The target was a methylase involved in ubiquinone/menaquinone biosynthesis, from Actinomycetota.

Target sequence: MDHMAGRTVDVDRLSHMPRGGPDASCLDRLLQTNRQEYLDRDSDAPADVARKRSVIRALDWTGQVFGNHEKFAKIALDEVADVADPRILELGAGHGGLSRKLLEWHPTARLTITDVEPASVAAIAASELGSHPRATVREMDATAMDAADGEFDLAVFALSFHHLPPPAAARVFAEGTRVATKLLIIDLPRPPAPLHLLRLAAMLPWAPVVPFVHDGVISSLRCYSASALRALAAHADPSIDVELRGGLFGPQVVVAGRHR

Starting minibinder sequence: GDGDGELSIESLFDLAEDAMEDFRAEYPDVFDALTTSDALFEPTEEDVAHLTPEERRLFFSLRRIFLFNFFHEGFPLF

Predicted complex (target, then binder):
């Protein structure tokens, strides 16, 4: 327990780190929210159920229109191109869209498909993925992964990372780089603050009307900047190297691994 | 305290809600079509069947503005 004083200060500072990073501008610090997405509400009220269903349908539509699963599968498989029979851990698998594409596009990859939500895991297990000969479906907390050191060649966390507050996000860096040779995060880019504000001005008036926009605005306000992602990794463990890609006209891509 | 005098994300959400209450009061059927279905992305005839011709024009005009902003701002939504 030789880190108590330093870790206590670092955890408190990390908990208050802006999504734009430790050196975020005054404007960027304002572009944050603690509002809960409709998707994340645990409510049986008919209006909340309807909003959640609307968001899920819109996510399916936008994923198809933008080709997100194909794009993310290509990114993931490129990271294991030199690995015969790669073992891939998928975190936050949701409805299994990326999982399906990974198994379709790689003939021998073995995929451990996980989510923290028992309902998501049950739905994936009931689908064709649950009986796929190269897939294993189970529950897993990305902040405390029930897996051995080095068990996987790649751990993939797509589109859900920004849901994590900074301390939990740092734990994902620590755990992902522990269980896998590489941790791959694919998430929303955080634009520079003036462009971010312009995007909000265009979309925020729609938030009270369109549940998907409401949740999208919240997601945009929660996404991590490049400097925030580097700070999270550095806090998690100084041996973690981070390579950042994209973020200009496509998703923010993070590839993290340890130096020994 | 004085959120109406401060620029914050929370006050901008509140302002948007107030404007939408005014819109709902004037165009309740268009508001319902926009909020109770996924019609913005894949509208069907059933989604707009209850609208007058003028209300349909408004619905599709608002949809076009939404999609224009969505695609031209490069907004990657889940």
């Amino acid at each position: 327990m030789d880190h108590m004083a330093g870790r206590t200060v670092d955890v408190d500072r990390l908990s208050h780190m802006p999504r734009g990073g430790p050196d975020a501008s005054c404007l960027d610090r304002l572009l944050q929210t603690n509002r809960q997405e409709y998707l994340d509400r645990d409510s049986d009220a008919p209006a909340d159920v309807a909003r959640k269903r609307s968001v899920i349908r819109a996510l399916d539509w936008t994923g198809q229109v933008f080709g997100n699963h194909e794009k993310f599968a290509k990114i993931a498989l490129d990271e294991v191109a030199d690995v015969a029979d790669p073992r891939i851990l998928e975190l936050g698998a949701g409805h299994g869209g990326l999982s399906r594409k990974l198994l379709e596009w790689h003939p021998t990859a073995r995929l451990t498909i996980t989510d923290v939500e028992p309902a998501s895991v049950a739905a994936i297990a009931a689908s064709e993925l649950g009986s796929h000969p190269r897939a294993t479906v189970r529950e897993m907390d990305a902040t405390a992964m029930d897996a051995a050191d080095g068990e996987f060649d790649l751990a993939v966390f797509a589109l859900s990372f920004h849901h994590l507050p900074p301390p939990a996000a740092a734990r994902v860096f620590a755990e992902g780089t522990r269980v896998a040779t590489k941790l791959l995060i694919i998430d929303l880019p955080r634009p520079p603050a003036p462009l971010h504000l312009l995007r909000l001005a265009a979309m925020l008036p729609w938030a009270p009307v369109v549940p998907f926009v409401h949740d999208g605005v919240i997601s945009s306000l929660r996404c991590y900047s490049a400097s925030a992602l580097r700070a999270l990794a550095a806090h998690a463990d100084p041996s973690i190297d981070v390579e950042l890609r994209g973020g200009l006209f496509g998703p923010q891509v993070v590839v993290a691994g340890r130096h020994r | 305290g004085d959120g109406d005098g401060e620029l914050s994300i929370e006050s901008l959400f509140d302002l948007a809600e107030d404007a939408m209450e005014d819109f709902r009061a004037e165009y309740p059927d268009v508001f319902d079509a926009l909020t109770t279905s996924d019609a913005l992305f894949e509208p069907t005839e059933e989604d707009v069947a209850h609208l007058t011709p003028e209300e349909r024009r408004l619905f599709f005009s608002l949809r076009r503005i939404f999609l224009f902003n969505f695609f031209h701002e490069g907004f990657p939504l889940f």

All structures and outcomes here reflect a computational model's picture of the interface rather than measurements at the bench.

The first variant combined Phe66Ser and Pro76Trp in the binder's fourth helix and was predicted to be neutral. Binder Phe66 had lain against target Met203, Trp206 and Val213, whereas serine reached only target Val210. Tryptophan, replacing a proline that hardly met the target, settled against target Leu195, Arg199 and Phe249. The pose also shifted, rearranging the contacts of helix 1. A loss at one site may have offset a gain at the other, and the starting design remained the reference, the best design so far.

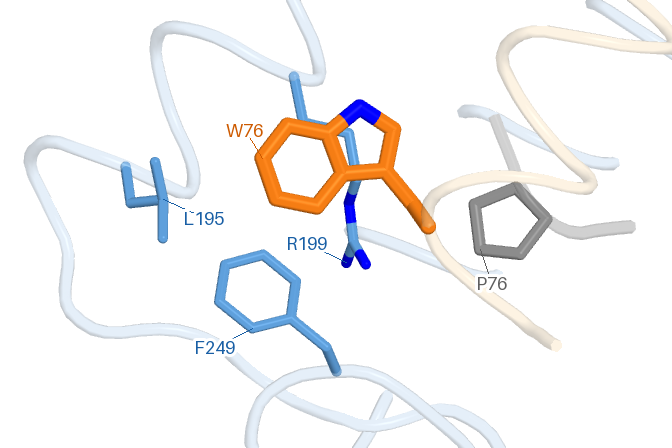
Pro76Trp near target Leu195, Arg199 and Phe249, with the old binder laid onto the new pose, the old side chain gray, the new one orange and target residues blue. Each close-up shows one of several predicted models, with close polar atoms joined by dashes; the text goes by what most predictions agree on, which may be fewer bonds.

Phe31Asp in helix 2, paired with Phe41Ile in helix 3, left the modelled interaction essentially unchanged. Aspartate gave up most of the ring's contact with target Val209. Isoleucine still covered target Ala58 and Trp61 but fell short of Phe212, so a smaller hydrophobic residue apparently did much of the same job. Neither substitution was kept.

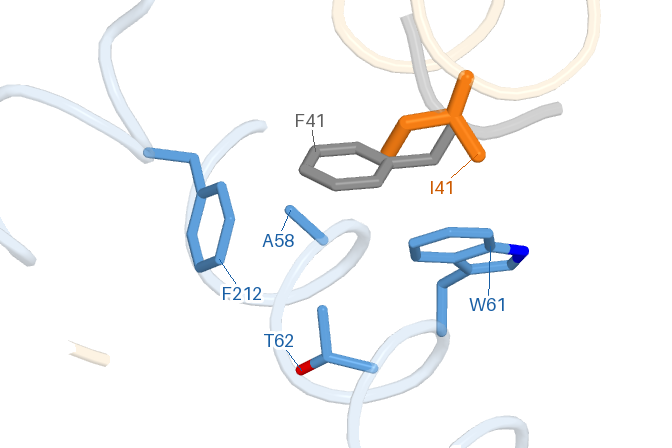
Phe41Ile with target Ala58, Trp61, Thr62 and Phe212.

Phe71Lys, in helix 4, performed on a par with the reference in silico and was set aside. The phenylalanine had touched target Phe66, while lysine found no consistent partner. Binder Phe75 meanwhile came against target Met203 and Val213, which may have compensated.

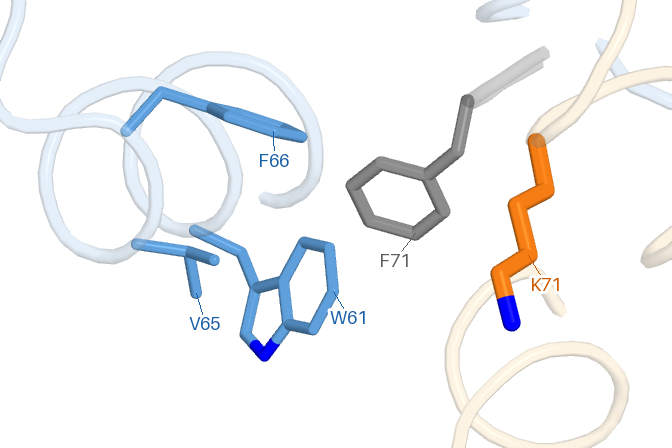
Phe71Lys beside target Trp61, Val65 and Phe66.

Ala16Arg, in helix 1, was predicted to impair binding. The alanine's methyl group had sat directly against target Pro208, and with arginine there the binder could not be placed reliably. That left no new contacts to interpret, but a long, charged side chain probably could not fit where the helix ran so close to a nonpolar surface. Alanine stayed.

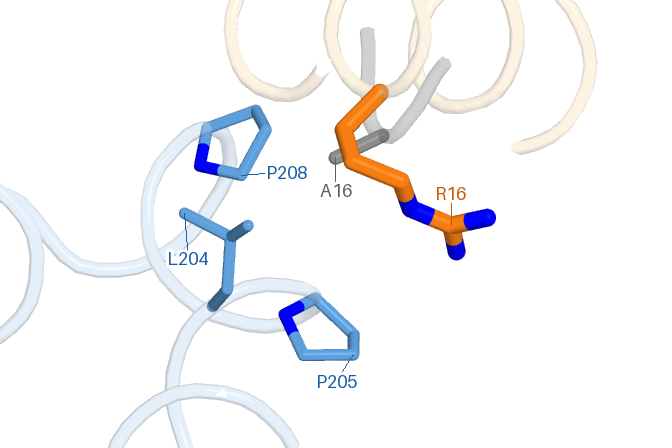
Ala16Arg with target Leu204, Pro205 and Pro208.

Near the end of helix 4, Leu77Gln was computed to be neutral and was not retained. Leucine had rested on target Gly216, whereas the more polar glutamine only grazed target Leu188. The original contact therefore seemed to contribute little in this background.

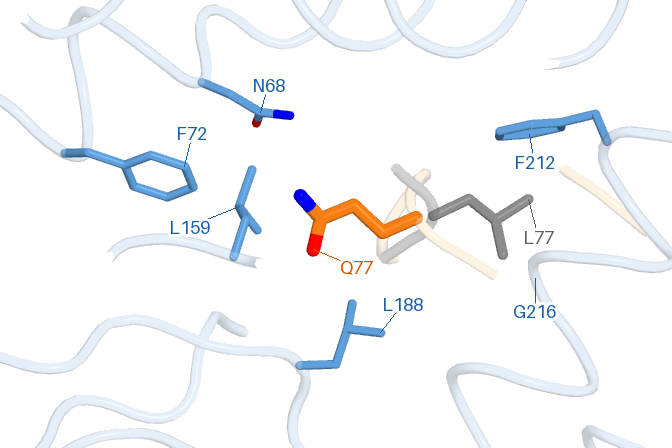
Leu77Gln among target residues including Leu188, Phe212 and Gly216.

Ile65Tyr, also in helix 4, made no appreciable difference to predicted binding. Tyrosine leaned on target Trp206, which isoleucine had only brushed. Bringing two aromatic rings together was evidently not enough here, and the reference was unchanged.

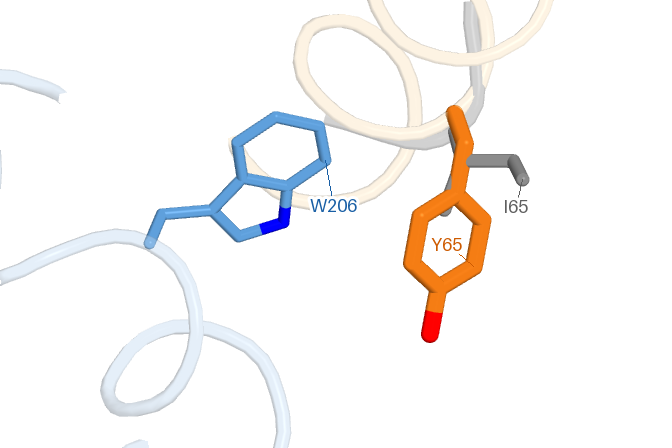
Ile65Tyr next to target Trp206.

A variant carrying Phe23Leu in helix 1 and Phe75Ala in helix 4 outperformed the reference in silico and replaced it. The local contacts did not explain why: neither residue at position 23 engaged the target consistently, and both at position 75 merely skimmed target Phe66. Elsewhere, binder Arg24 gained a hydrogen bond to the backbone of target Pro208, and the backbone of binder Thr35 gained one to target Ser54. Trimming the bulky rings may have let the binder seat differently, though the effect could not be assigned to either substitution.

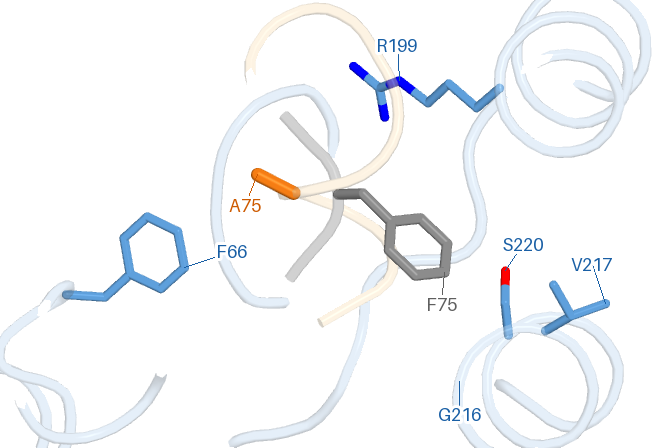
Phe75Ala with target Phe66, Arg199, Gly216, Val217 and Ser220.

With Phe78Ala, at the binder's C terminus, the modelled interaction got weaker. Alanine still touched target Phe66, as the ring had, but the neighboring binder Leu77 lost its hold on target Arg199 and Leu200. The large terminal side chain plausibly helped keep this whole end of the binder in place, and phenylalanine was retained.

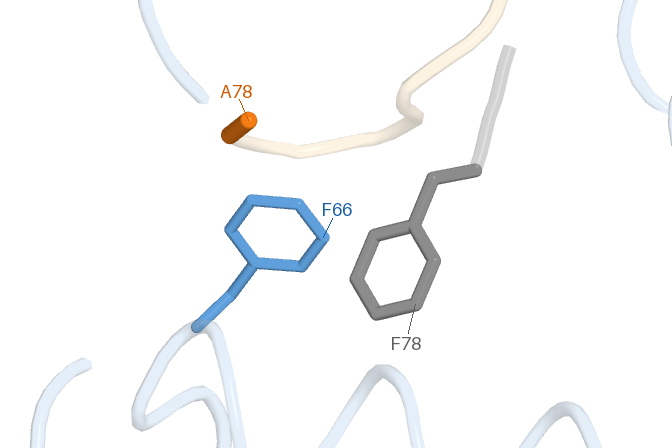
Phe78Ala beside target Phe66, with the old binder laid onto the new pose.

Thr35Ser, at the end of helix 2, was predicted to be beneficial and was carried forward. Serine preserved the hydrogen bond from its backbone to target Ser54, but lacked threonine's bond to the backbone of target Val209 and its contact with Pro211. In exchange, binder Ser37 bonded to the backbone of target Ser54, and binder Phe71 met target Trp61. Removing the β-branch may have eased the fit of the adjoining turn.

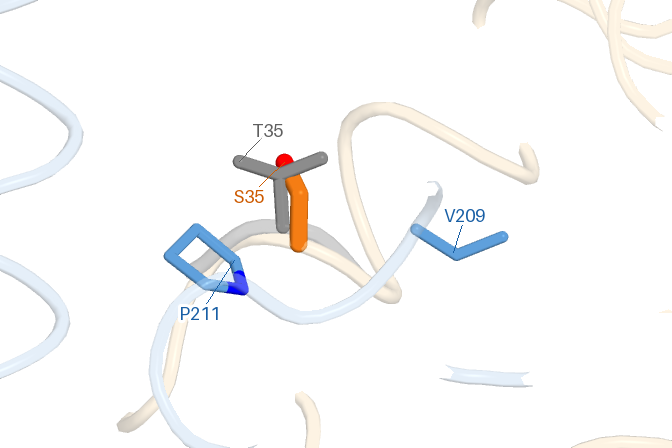
Thr35Ser near target Val209 and Pro211.

At the same position, Ser35His was computed to be favorable and gave the next reference. Histidine kept the backbone bond to target Ser54, restored the interactions with Pro211 and the Val209 backbone, and reached target Arg51, both lying against it and hydrogen bonding to it. A flat, polar ring without a β-branch could plausibly span this partly polar site while avoiding whatever constraint threonine had imposed.

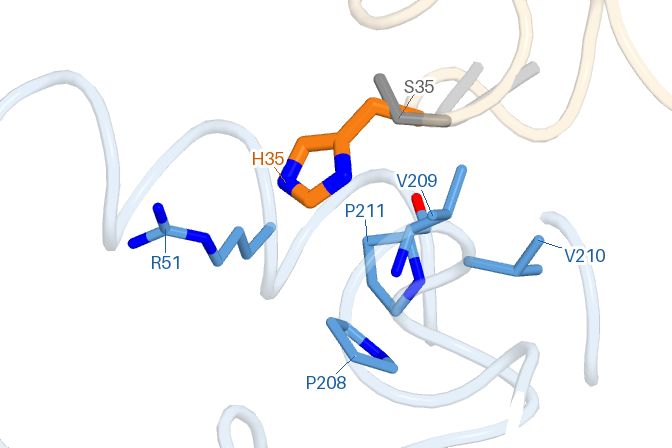
Ser35His with target Arg51 and the stretch from Pro208 to Pro211.

Thr36Asp, in the loop that followed, was predicted to improve binding and was adopted. Threonine had only just reached target Ser54, and aspartate made similarly glancing contact with Arg53 and Ser54. Nearby, however, binder Asp38 acquired a salt bridge to target Arg53. The likely benefit was electrostatic, since an added negative charge would suit a target helix bearing Arg51, Arg53 and Arg57 even without close packing.

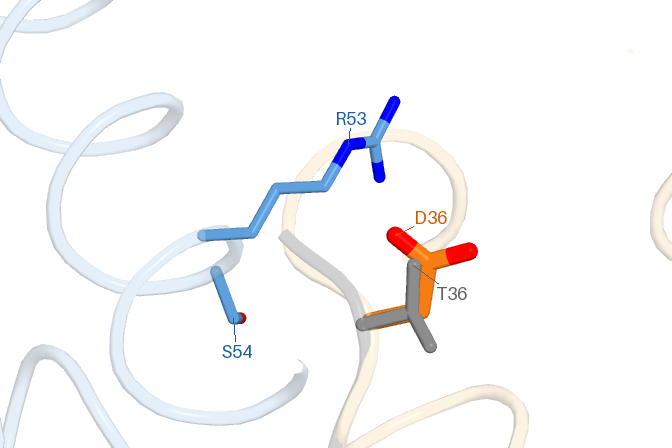
Thr36Asp alongside target Arg53 and Ser54.

Asp38Tyr, in helix 3, was predicted to be strongly deleterious. Aspartate had formed salt bridges with target Arg53 and Arg57; tyrosine still lay along Arg57 but had no charge to pair with either. Binder Phe41 also came away from target Ala58, and binder Phe70 from target Thr62. This basic patch appeared to need a carboxylate far more than extra surface, so aspartate stayed.

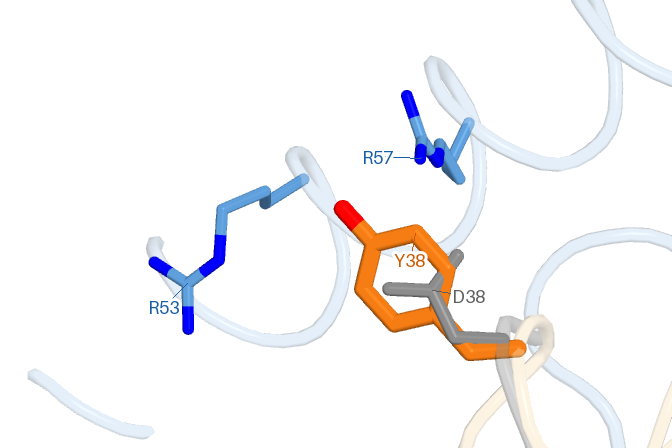
Asp38Tyr facing target Arg53 and Arg57.

Together, Ser37Val in helix 3 and Pro76Tyr in helix 4 underperformed the reference in silico and were dropped. Valine touched target Ser54, Arg57, Ala58 and Trp61 but lost the serine's hydrogen bonds to Ser54, and the salt bridge from binder Asp38 to target Arg53 disappeared. Proline had contacted only target Arg199, while tyrosine also spread over target Pro189, Pro191, Leu248 and Phe249 and bonded to the nearby backbone. The broader packing may have failed to repay the damaged polar network, although neither substitution was tested alone.

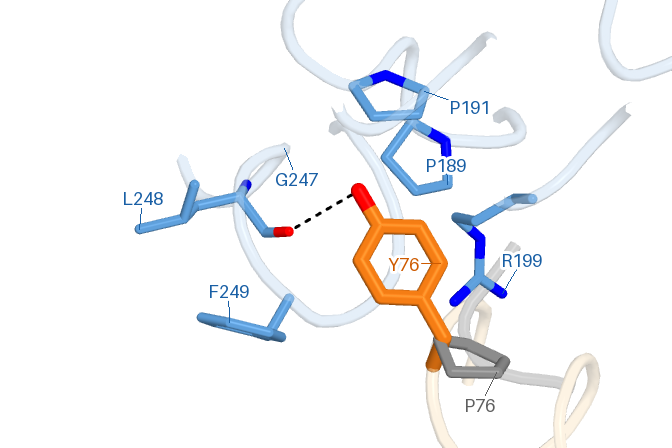
Pro76Tyr with target Pro189, Pro191, Arg199, Leu248 and Phe249.

The pairing of Met20Ala in helix 1 with Phe70Tyr in helix 4 made the modelled interaction stronger, and both entered the reference. Alanine kept methionine's contact with target Pro208 but not with Val209. Tyrosine occupied the same site as phenylalanine, among target Thr62, Phe66, Met203 and Phe212. The visible gains lay further along helix 4, where binder Glu73 formed a salt bridge with target Arg199 and binder Leu77 met target His196. These suggested an indirect adjustment, which either substitution or both might have caused.

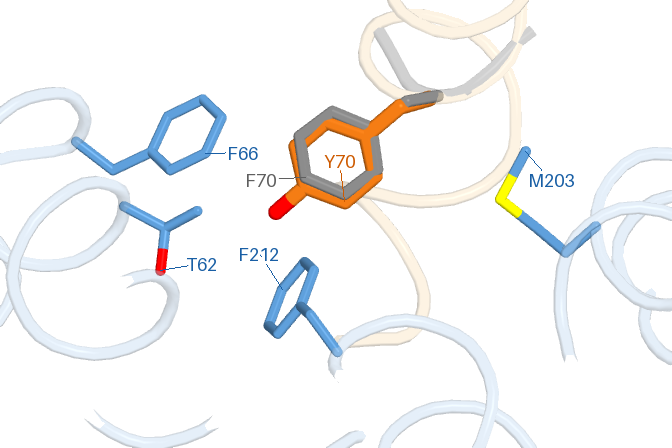
Phe70Tyr amid target Thr62, Phe66, Met203 and Phe212.

Phe41Tyr with Tyr70Arg was computed to be highly unfavorable and was not kept. Tyrosine at position 41 retained target Ala58 and Trp61 but lost Phe212. Arginine at position 70 abandoned nearly all of the ring's packing, leaving a faint contact with target Phe212, and binder Glu73 parted from target Arg199. Position 41 had also lost Phe212 in the neutral variant containing Phe41Ile, so a charge at the largely hydrophobic site of position 70 was the likelier cause. The paired change could not establish that, however, or rule out a cost from the new hydroxyl.

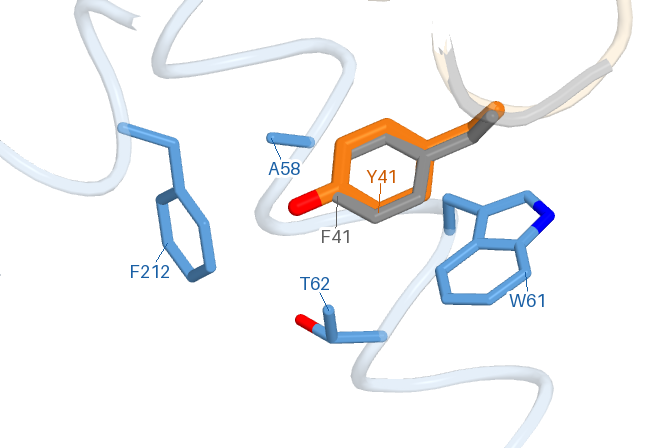
Phe41Tyr with target Ala58, Trp61, Thr62 and Phe212.

The best design overall carried Met20Ala, Phe23Leu, Thr35His, Thr36Asp, Phe70Tyr and Phe75Ala. It was predicted to bind far better than the starting design, and its interface was modelled with confidence.

Final sequence: GDGDGELSIESLFDLAEDAAEDLRAEYPDVFDALHDSDALFEPTEEDVAHLTPEERRLFFSLRRIFLFNYFHEGAPLF

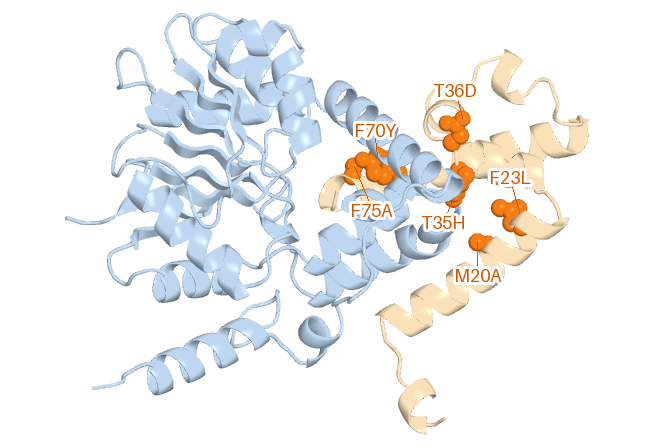
The whole final complex, with the target pale blue, the binder pale orange and the side chains that differ from the start shown as orange spheres.

Against this target, the predictions favored a broad hydrophobic interface bordered by polar and acidic residues. Opposite the target's basic helix, they preferred histidine at binder position 35 and aspartate at 36 and especially 38, with Ser37 supplying hydrogen bonds to target Ser54. The nonpolar surface around target Trp61, Phe66, Met203 and Phe212 was met by aromatic rings at binder positions 41, 70 and 78, although isoleucine at 41 was tolerated in one pairing. Helix 1 lay close to target Pro208, with alanine preferred over arginine at binder position 16; its Ile9, Leu12 and Phe13 added packing and its acidic residues paired with target Arg35, but these were never varied.

The changes to avoid, by these predictions, were a bulky charged residue at position 16, loss of the carboxylate at 38 and truncation of the ring at 78. Less certainly, because they came in pairs, the same applied to arginine at 70 and valine at 37. Binder positions 65, 71 and 77 tolerated the substitutions tried, and neither variant with a large aromatic residue at 76 turned its extra contacts into better predicted binding.